Designing a minibinder for a Paenibacillus cyclophilin-like domain

The starting design is a 94-residue minibinder that sits against a cyclophilin-like domain-containing protein from Paenibacillus, using its second and third helices and the loop before helix 2.

Target sequence: MQITVQSNENTIVFELNNSRAVKDLINQLPIFIEVQNYSDNEKIFYPPQPLDTSDAPEATGSFGSLAYYAPWDDVVMLYGSFRPSPGSGLYELGHAISGSENIRNLTGTIKVSSGQ

Starting design: MTEAERAELREEIEQYQRSIAWLDEEIEKVRAGSTEPLDGLQLRMVLLAIGLNKEQIMAAVAEAAKGPEARLAVFESQRERAVADLAEREAQLQ

Backbone model:
């Protein structure tokens, strides 16, 4: 199962796992939403509805990971190093299969859509 | 005083301990002259664990991103606060 994240000429494709959180995300797509940049290793957006993380695996912390931070209800796209810690509330949704180098360039309004 | 309340307090203490340990490691890196980019995802998770709200976290992460001197100041201030808060919670468990 795949999603595409687009901002102007920047395109990233993520391969997603089979968790309920992923199903909840897909059911809200397509969306146009503001991407936020708080730091040197992540781009985030807030899906309109929170995701059910009850069966989601803990995040891997790898460059190009797509994750969900349950305490803030945001989807995270990692473009730098991060060391995951157990119980942090950060869950894995998937990973980039193309365009991960473009994550750092996402700005403004992005389109998030399911890819068949 | 319930068992559920005691268990919750122990979990909170563990979160403070892990957060202080992370801050200690990052402080030593900055003092040693590290040029590593700010791990902002970990920082906002650490700050949430030691009781800051979202607005406070956003301000702290932005300040820490300005450069090594600002980063060190943020880390040291938050570490000092977290140590005091940990001690208070440990006293409640006793």
């Amino acid at each position: 199962m795949q999603i595409t994240v687009q901002s102007n000429e920047n395109t990233i494709v993520f391969e997603l796992n089979n968790s309920r959180a992923v199903k909840d995300l897909i059911n809200q797509l397509p969306i146009f939403i503001e991407v936020q940049n708080y730091s040197d290793n992540e781009k985030i957006f807030y899906p309109p509805q929170p995701l059910d993380t009850s069966d989601a695996p803990e995040a891997t912390g790898s460059f190009g990971s797509l994750a969900y931070y349950a305490p803030w209800d945001d989807v995270v796209m990692l473009y730098g190093s991060f060391r995951p810690s157990p119980g942090s509330g950060l869950y894995e949704l998937g990973h980039a299969i193309s365009g991960s180098e473009n994550i750092r360039n996402l700005t403004g309004t992005i389109k998030v859509s399911s890819g068949q | 005083m319930t068992e559920a309340e005691r268990a919750e307090l122990r979990e909170e203490i563990e979160q403070y301990q892990r957060s202080i340990a992370w801050l200690d490691e990052e402080i030593e890196k900055v003092r040693a002259g590290s040029t590593e980019p700010l791990d902002g995802l970990q920082l906002r998770m650490v700050l949430l664990a030691i009781g800051l709200n979202k607005e406070q976290i956003m301000a702290a992460v932005a300040e820490a991103a300005k450069g090594p001197e600002a980063r060190l100041a943020v880390f040291e201030s938050q570490r000092e606060r977290a140590v005091a808060d940990l001690a208070e919670r440990e006293a409640q468990l006793q």

Binder loop residues P37 to D39 meet target D40, N41 and F82. On helix 2, L41 and M45 cover a largely hydrophobic patch including target Y69, L78, F82 and L90, while R44 pairs with target E42 and D74. Helix 3 lies across target Y38, S39, Y46 and W72.

All structures and binding changes here come from a computational model judging predicted interfaces, not from measurement. Every substitution is in the binder, and each mutant is built on and compared with the running best, initially the starting design.

1. V61S changes a helix 3 valine resting on target S39. Does this mutant show enhanced affinity over the running best? Prediction: no, greatly diminished. The model cannot place it reliably, suggesting that this spot needs more nonpolar surface than serine offers.

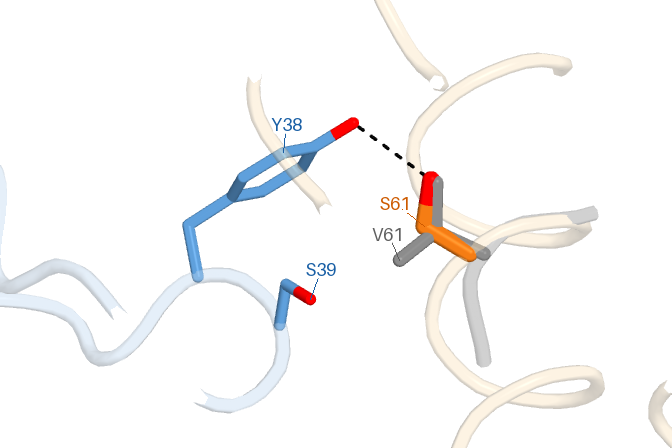
V61S beside target Y38 and S39, with the old side chain gray, the new one orange and target residues blue. Only one of the repeated predictions is pictured each time, with dashes for its possible hydrogen bonds; only those that persist from model to model count as bonds in the text.

2. R44W and L48W put tryptophans on helix 2, where R44 forms its salt bridges and leans on target W72, and L48 touches target Y69 and P71. Would they strengthen the binder's grip? Prediction: no, they weaken it severely. No dependable pose emerges. Lost charge pairing, crowding or both could be responsible.

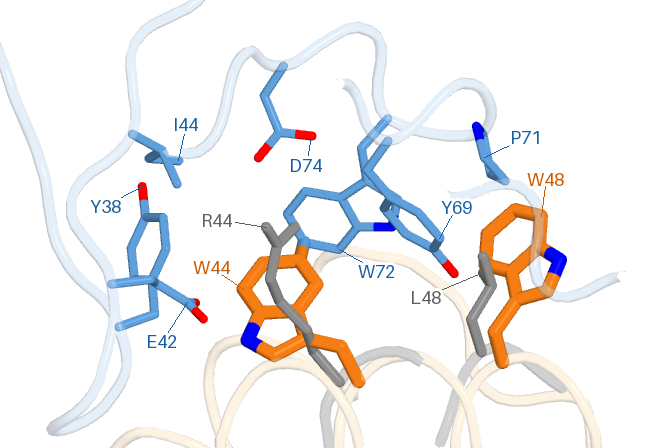
R44W and L48W with target E42, Y69, P71, W72 and D74.

3. L41H accompanies R44A. L41 lies against target E42, L78 and F82, and its backbone hydrogen-bonds to target N41 and E42; R44 bridges target E42 and D74. Is binding enhanced? Prediction: no, essentially unaltered. The binder shifts: H41 hydrogen-bonds to target E42 and touches Y38, Y69 and L90, A44 meets target W72, and D39 trades target N41 for S85. This rearrangement may offset the missing salt bridges. Neither substitution is kept.

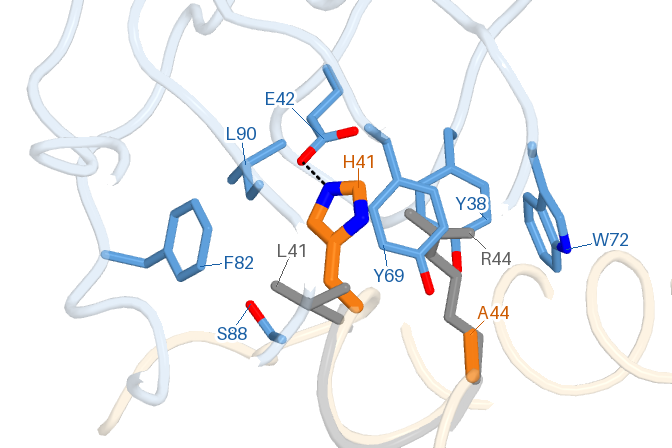
L41H and R44A near target Y38, E42, Y69 and W72, with the old binder laid onto the new pose.

4. R44N alone swaps the arginine bridging target E42 and D74 for a short, neutral amide. Is binding preserved, improved or reduced? Prediction: sharply reduced. No credible complex forms in the model. In the original pose, asparagine probably lacks the reach and charge to serve both carboxylates.

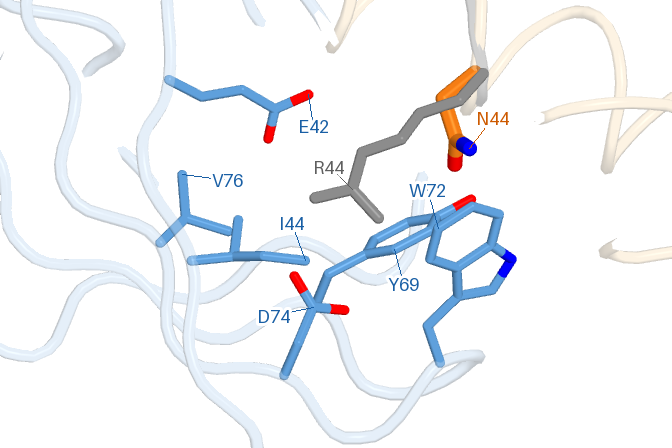
R44N near target E42, W72 and D74, with the mutant laid onto the earlier design's pose.

5. L38H alters a loop residue that contacts target D40, partly through a backbone hydrogen bond. K54I replaces a helix 3 lysine that hydrogen-bonds to target Y46 and touches W72. Would this mutant bind weaker or stronger? Prediction: much weaker, most likely. Its placement is uncertain. Isoleucine cannot make the lysine's hydrogen bond, though the loop change may also matter.

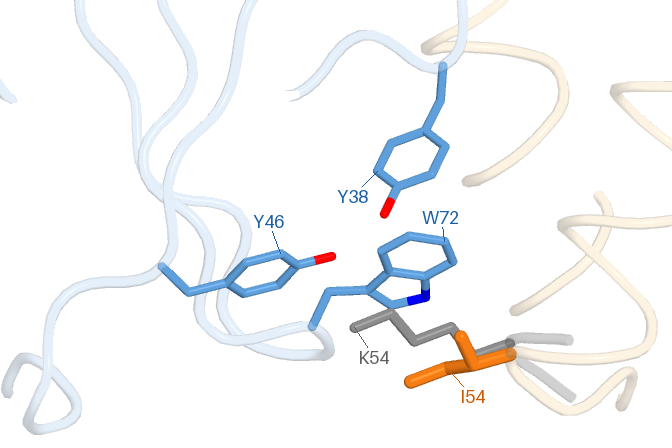
K54I with target Y38, Y46 and W72.

6. Q42R and V61A change a helix 2 glutamine lying on target F82 and the valine on target S39. Does this mutant bind less or more avidly? Prediction: less avidly. R42 hydrogen-bonds to target S85 and A61 touches target Y38, but D39 and L41 lose their hydrogen bonds to target N41. The new contacts apparently do not repay the losses.

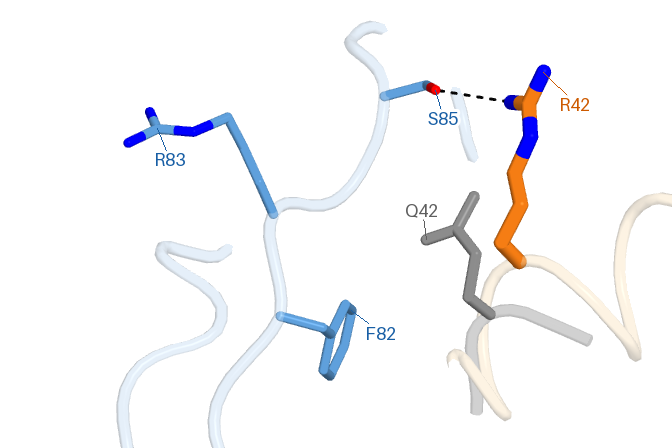
Q42R with target F82, R83 and S85.

7. G40F enlarges a helix 2 glycine that only grazes target S39, N41 and E42, while L41H replaces the leucine on target E42, L78 and F82. Is affinity enhanced over the running best? Prediction: no, greatly diminished. The model finds no convincing fit. A ring may crowd the target loop, but H41 is also suspect, having been tolerated only alongside A44 in a shifted pose.

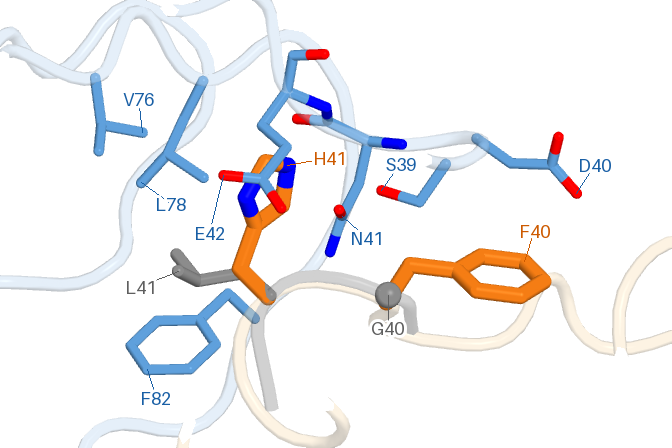
G40F and L41H near target S39, N41, E42 and F82, with the mutant laid onto the earlier design's pose.

8. R44H replaces the salt-bridging arginine, and A65E changes a helix 3 alanine with no steady target contact. Would they tighten the grip? Prediction: no, they loosen it drastically. No reliable pose results. Histidine, shorter and mostly uncharged, is the likelier cause, although the two are not separated.

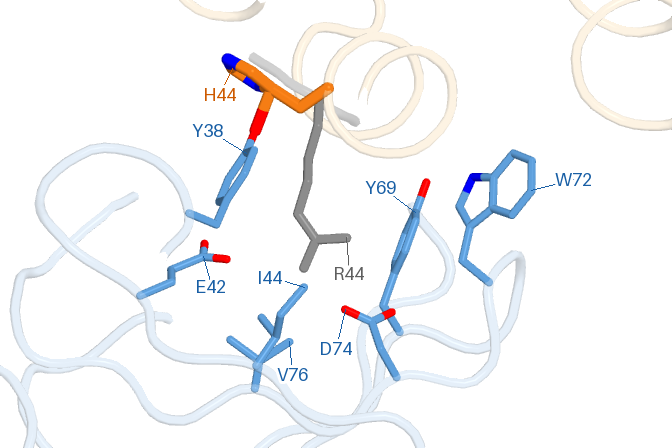
R44H with target E42, W72 and D74.

9. I57T and V61I change helix 3 residues resting on target W72 and S39, respectively. Is binding enhanced by this mutant? Prediction: yes, enhanced. T57 stays on target W72 and I61 reaches target Y38. L38 gains a backbone-to-backbone hydrogen bond with target D40, and L41 adds target L90. The pair may seat the binder more snugly, and this becomes the running best.

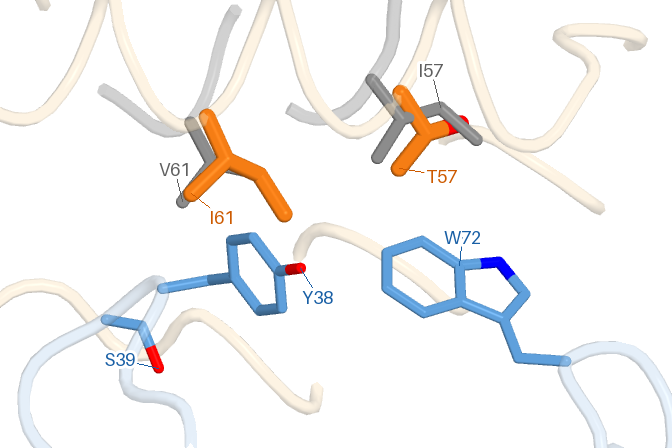
I57T and V61I with target Y38, S39 and W72.

10. R18F changes a helix 1 arginine with no lasting target contact, and L48K replaces the leucine on target P71. Is binding preserved, improved or reduced? Prediction: improved. F18 settles against target S85 and K48 keeps the proline contact, though I61 leaves target Y38. The ring plausibly extends the interface, but either substitution could contribute. Both carry forward.

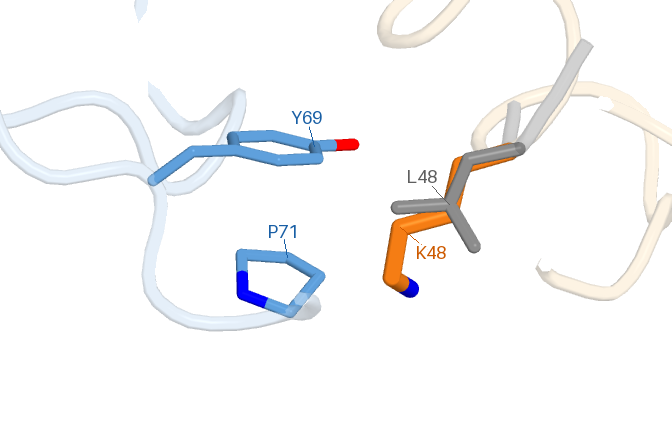
L48K with target Y69 and P71.

11. L38E changes the loop residue whose backbone bonds to target D40, and K48A shortens the lysine on target P71. Would binding be weaker or stronger? Prediction: weaker, most likely. E38 hardly meets target D40, A48 only brushes target Y69, and D39 and G40 lose hydrogen bonds to target N41. Repulsion between glutamate and aspartate may unseat the loop, while alanine seems too short for the proline.

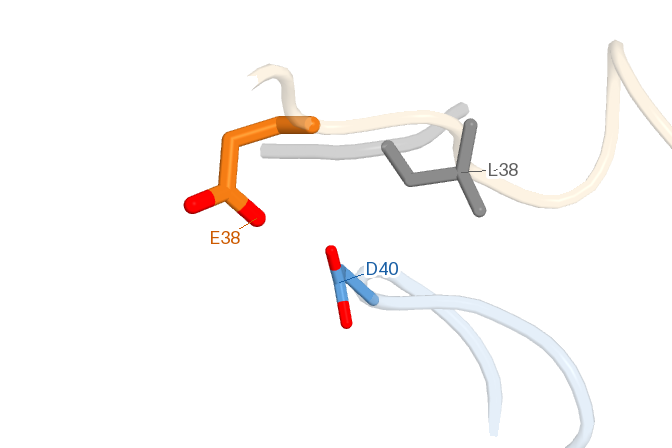
L38E with target D40.

12. R44F substitutes an aromatic ring for the arginine, which now touches target Y69 and W72 while bridging E42 and D74. Does the mutant bind less or more avidly? Prediction: far less avidly. It cannot be placed with confidence. Despite the aromatic neighbours, a ring apparently cannot make up for two unpartnered acids.

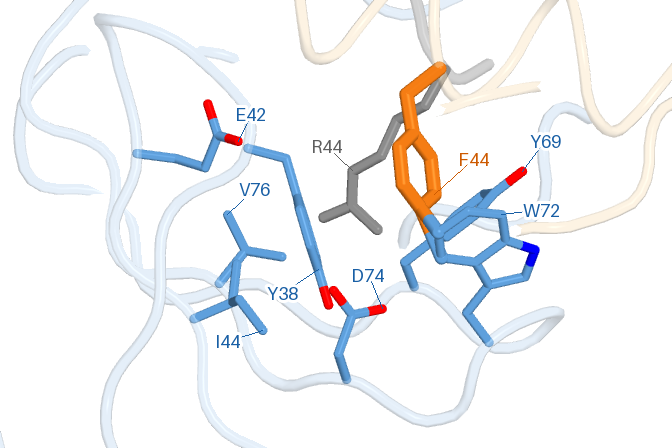
R44F with target E42, Y69, W72 and D74.

13. R44L and K48L put leucines in place of the arginine bridging target E42 and D74 and the lysine on target P71. Does this mutant show enhanced affinity? Prediction: no, greatly diminished. Both leucines touch target W72, and L48 also meets target Y69, but the salt bridges and the loop's hydrogen bonds to target D40 disappear. Since earlier designs accommodate L48, losing the arginine is probably the larger cost.

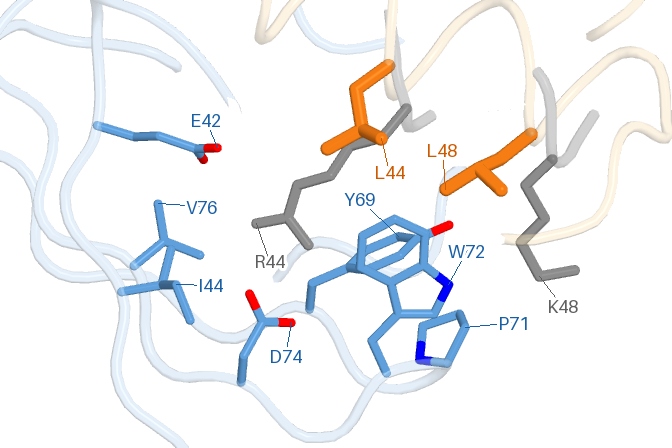
R44L and K48L with target E42, Y69, P71, W72 and D74.

14. M45I changes the helix 2 methionine lying on target Y69, F82, S88 and L90. Would it strengthen the grip? Prediction: yes, it strengthens binding. I45 keeps all of these but target F82, so added contacts do not explain the gain; a compact, less flexible side chain may simply fit better. This mutant becomes the running best.

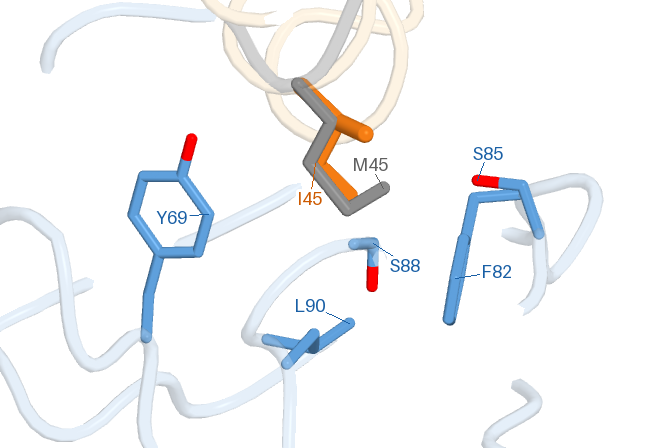
M45I with target Y69, F82, S88 and L90.

15. I61M replaces an isoleucine that, in the running best, again touches target Y38. Is binding enhanced? Prediction: no, essentially unaltered. M61 touches the same tyrosine, suggesting that either sizeable nonpolar side chain serves. I61 stays.

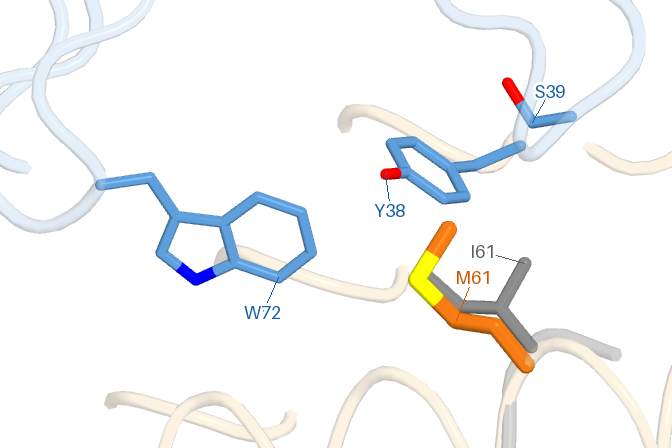
I61M with target Y38, S39 and W72.

16. I45W and K48F introduce aromatics where isoleucine meets target Y69, S88 and L90 and lysine meets target P71. Is binding preserved, improved or reduced? Prediction: sharply reduced. F48 holds the proline, but W45 leaves target Y69 and L90 to hydrogen-bond with the backbone of target G87 and S88. Tryptophan may be too large for the patch, although F48 could share the blame.

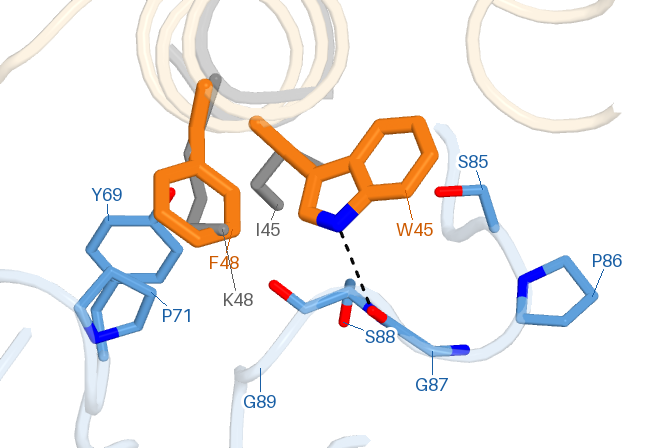
I45W and K48F with target Y69, P71, G87 and S88.

17. D39V changes the loop aspartate that hydrogen-bonds to target N41 and touches F82, while R44S shortens the salt-bridging arginine. Would this mutant bind weaker or stronger? Prediction: much weaker, most likely. V39 touches both target residues without the hydrogen bond, and S44 scarcely reaches target Y69 and W72. Binder E25 also loses a salt bridge to target R83. Removing several polar links together probably accounts for the drop.

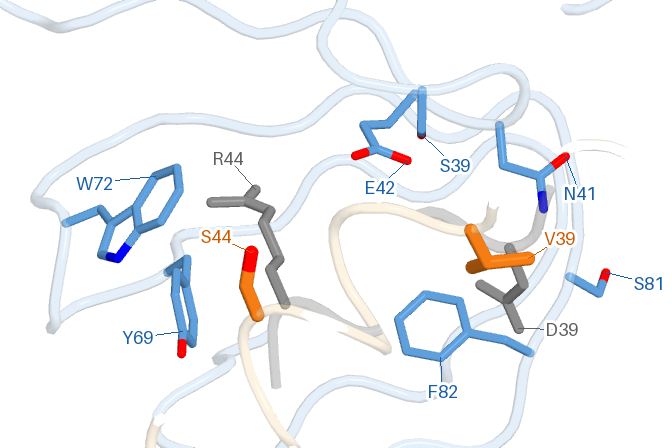
D39V and R44S with target N41, E42, Y69, W72 and F82.

18. A49Y enlarges a helix 2 alanine that makes no consistent target contact. Does the mutant bind less or more avidly? Prediction: more avidly. Y49 lies against target S85 and S88 and hydrogen-bonds to target S85 and the backbone of P86. Tyrosine seems to suit this serine-rich loop by offering both a flat surface and a hydroxyl. It is kept.

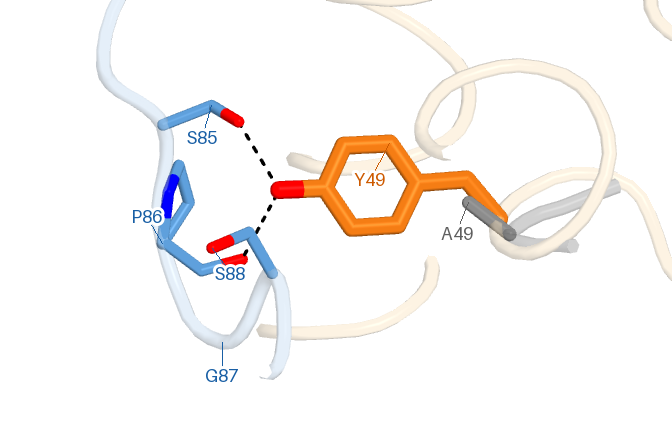
A49Y with target S85, P86, G87 and S88.

The overall best carries R18F, M45I, L48K, A49Y, I57T and V61I. It has a confidently modelled interface and is predicted to bind far better than the starting design.

Final design: MTEAERAELREEIEQYQFSIAWLDEEIEKVRAGSTEPLDGLQLRIVLKYIGLNKEQTMAAIAEAAKGPEARLAVFESQRERAVADLAEREAQLQ

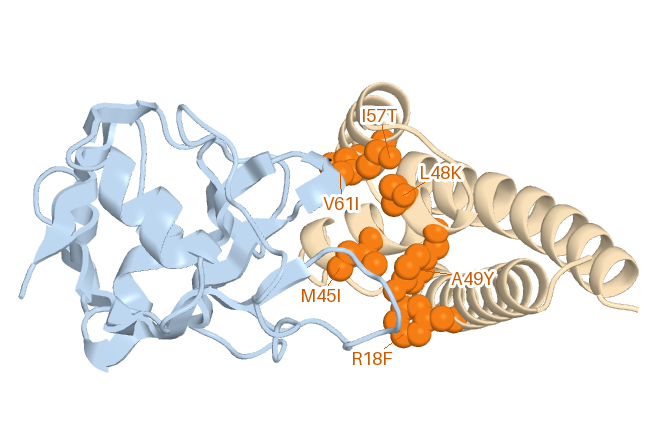
The final complex, with the target pale blue, the binder pale orange and side chains that differ from the start as orange spheres.

What does this target want from a binder? The predictions favor arginine at binder position 44, paired with target E42 and D74. Every replacement fares far worse except alanine combined with H41, which shifts the pose and only breaks even. Nearby, they favor medium-sized hydrophobic side chains, L41 and I45, over target Y69, L78, F82 and L90, and a close approach by residues 37 to 41 to hydrogen-bond with target D40 and N41.

Around that core, they favor tyrosine at binder position 49 against the target's S85 to S88 loop, and isoleucine or methionine at 61 near target Y38. F18 by target R83 and S85, K48 on target P71 and T57 on target W72 are supported only as members of pairs. The final model also retains binder K54's hydrogen bond to target Y46.

The predictions argue against serine at binder position 61. With less certainty, since these come from double mutants, they also disfavor an acid at 38, bulky rings at 40, 45 or 48, and nonpolar replacements for the hydrogen-bonding D39 and K54.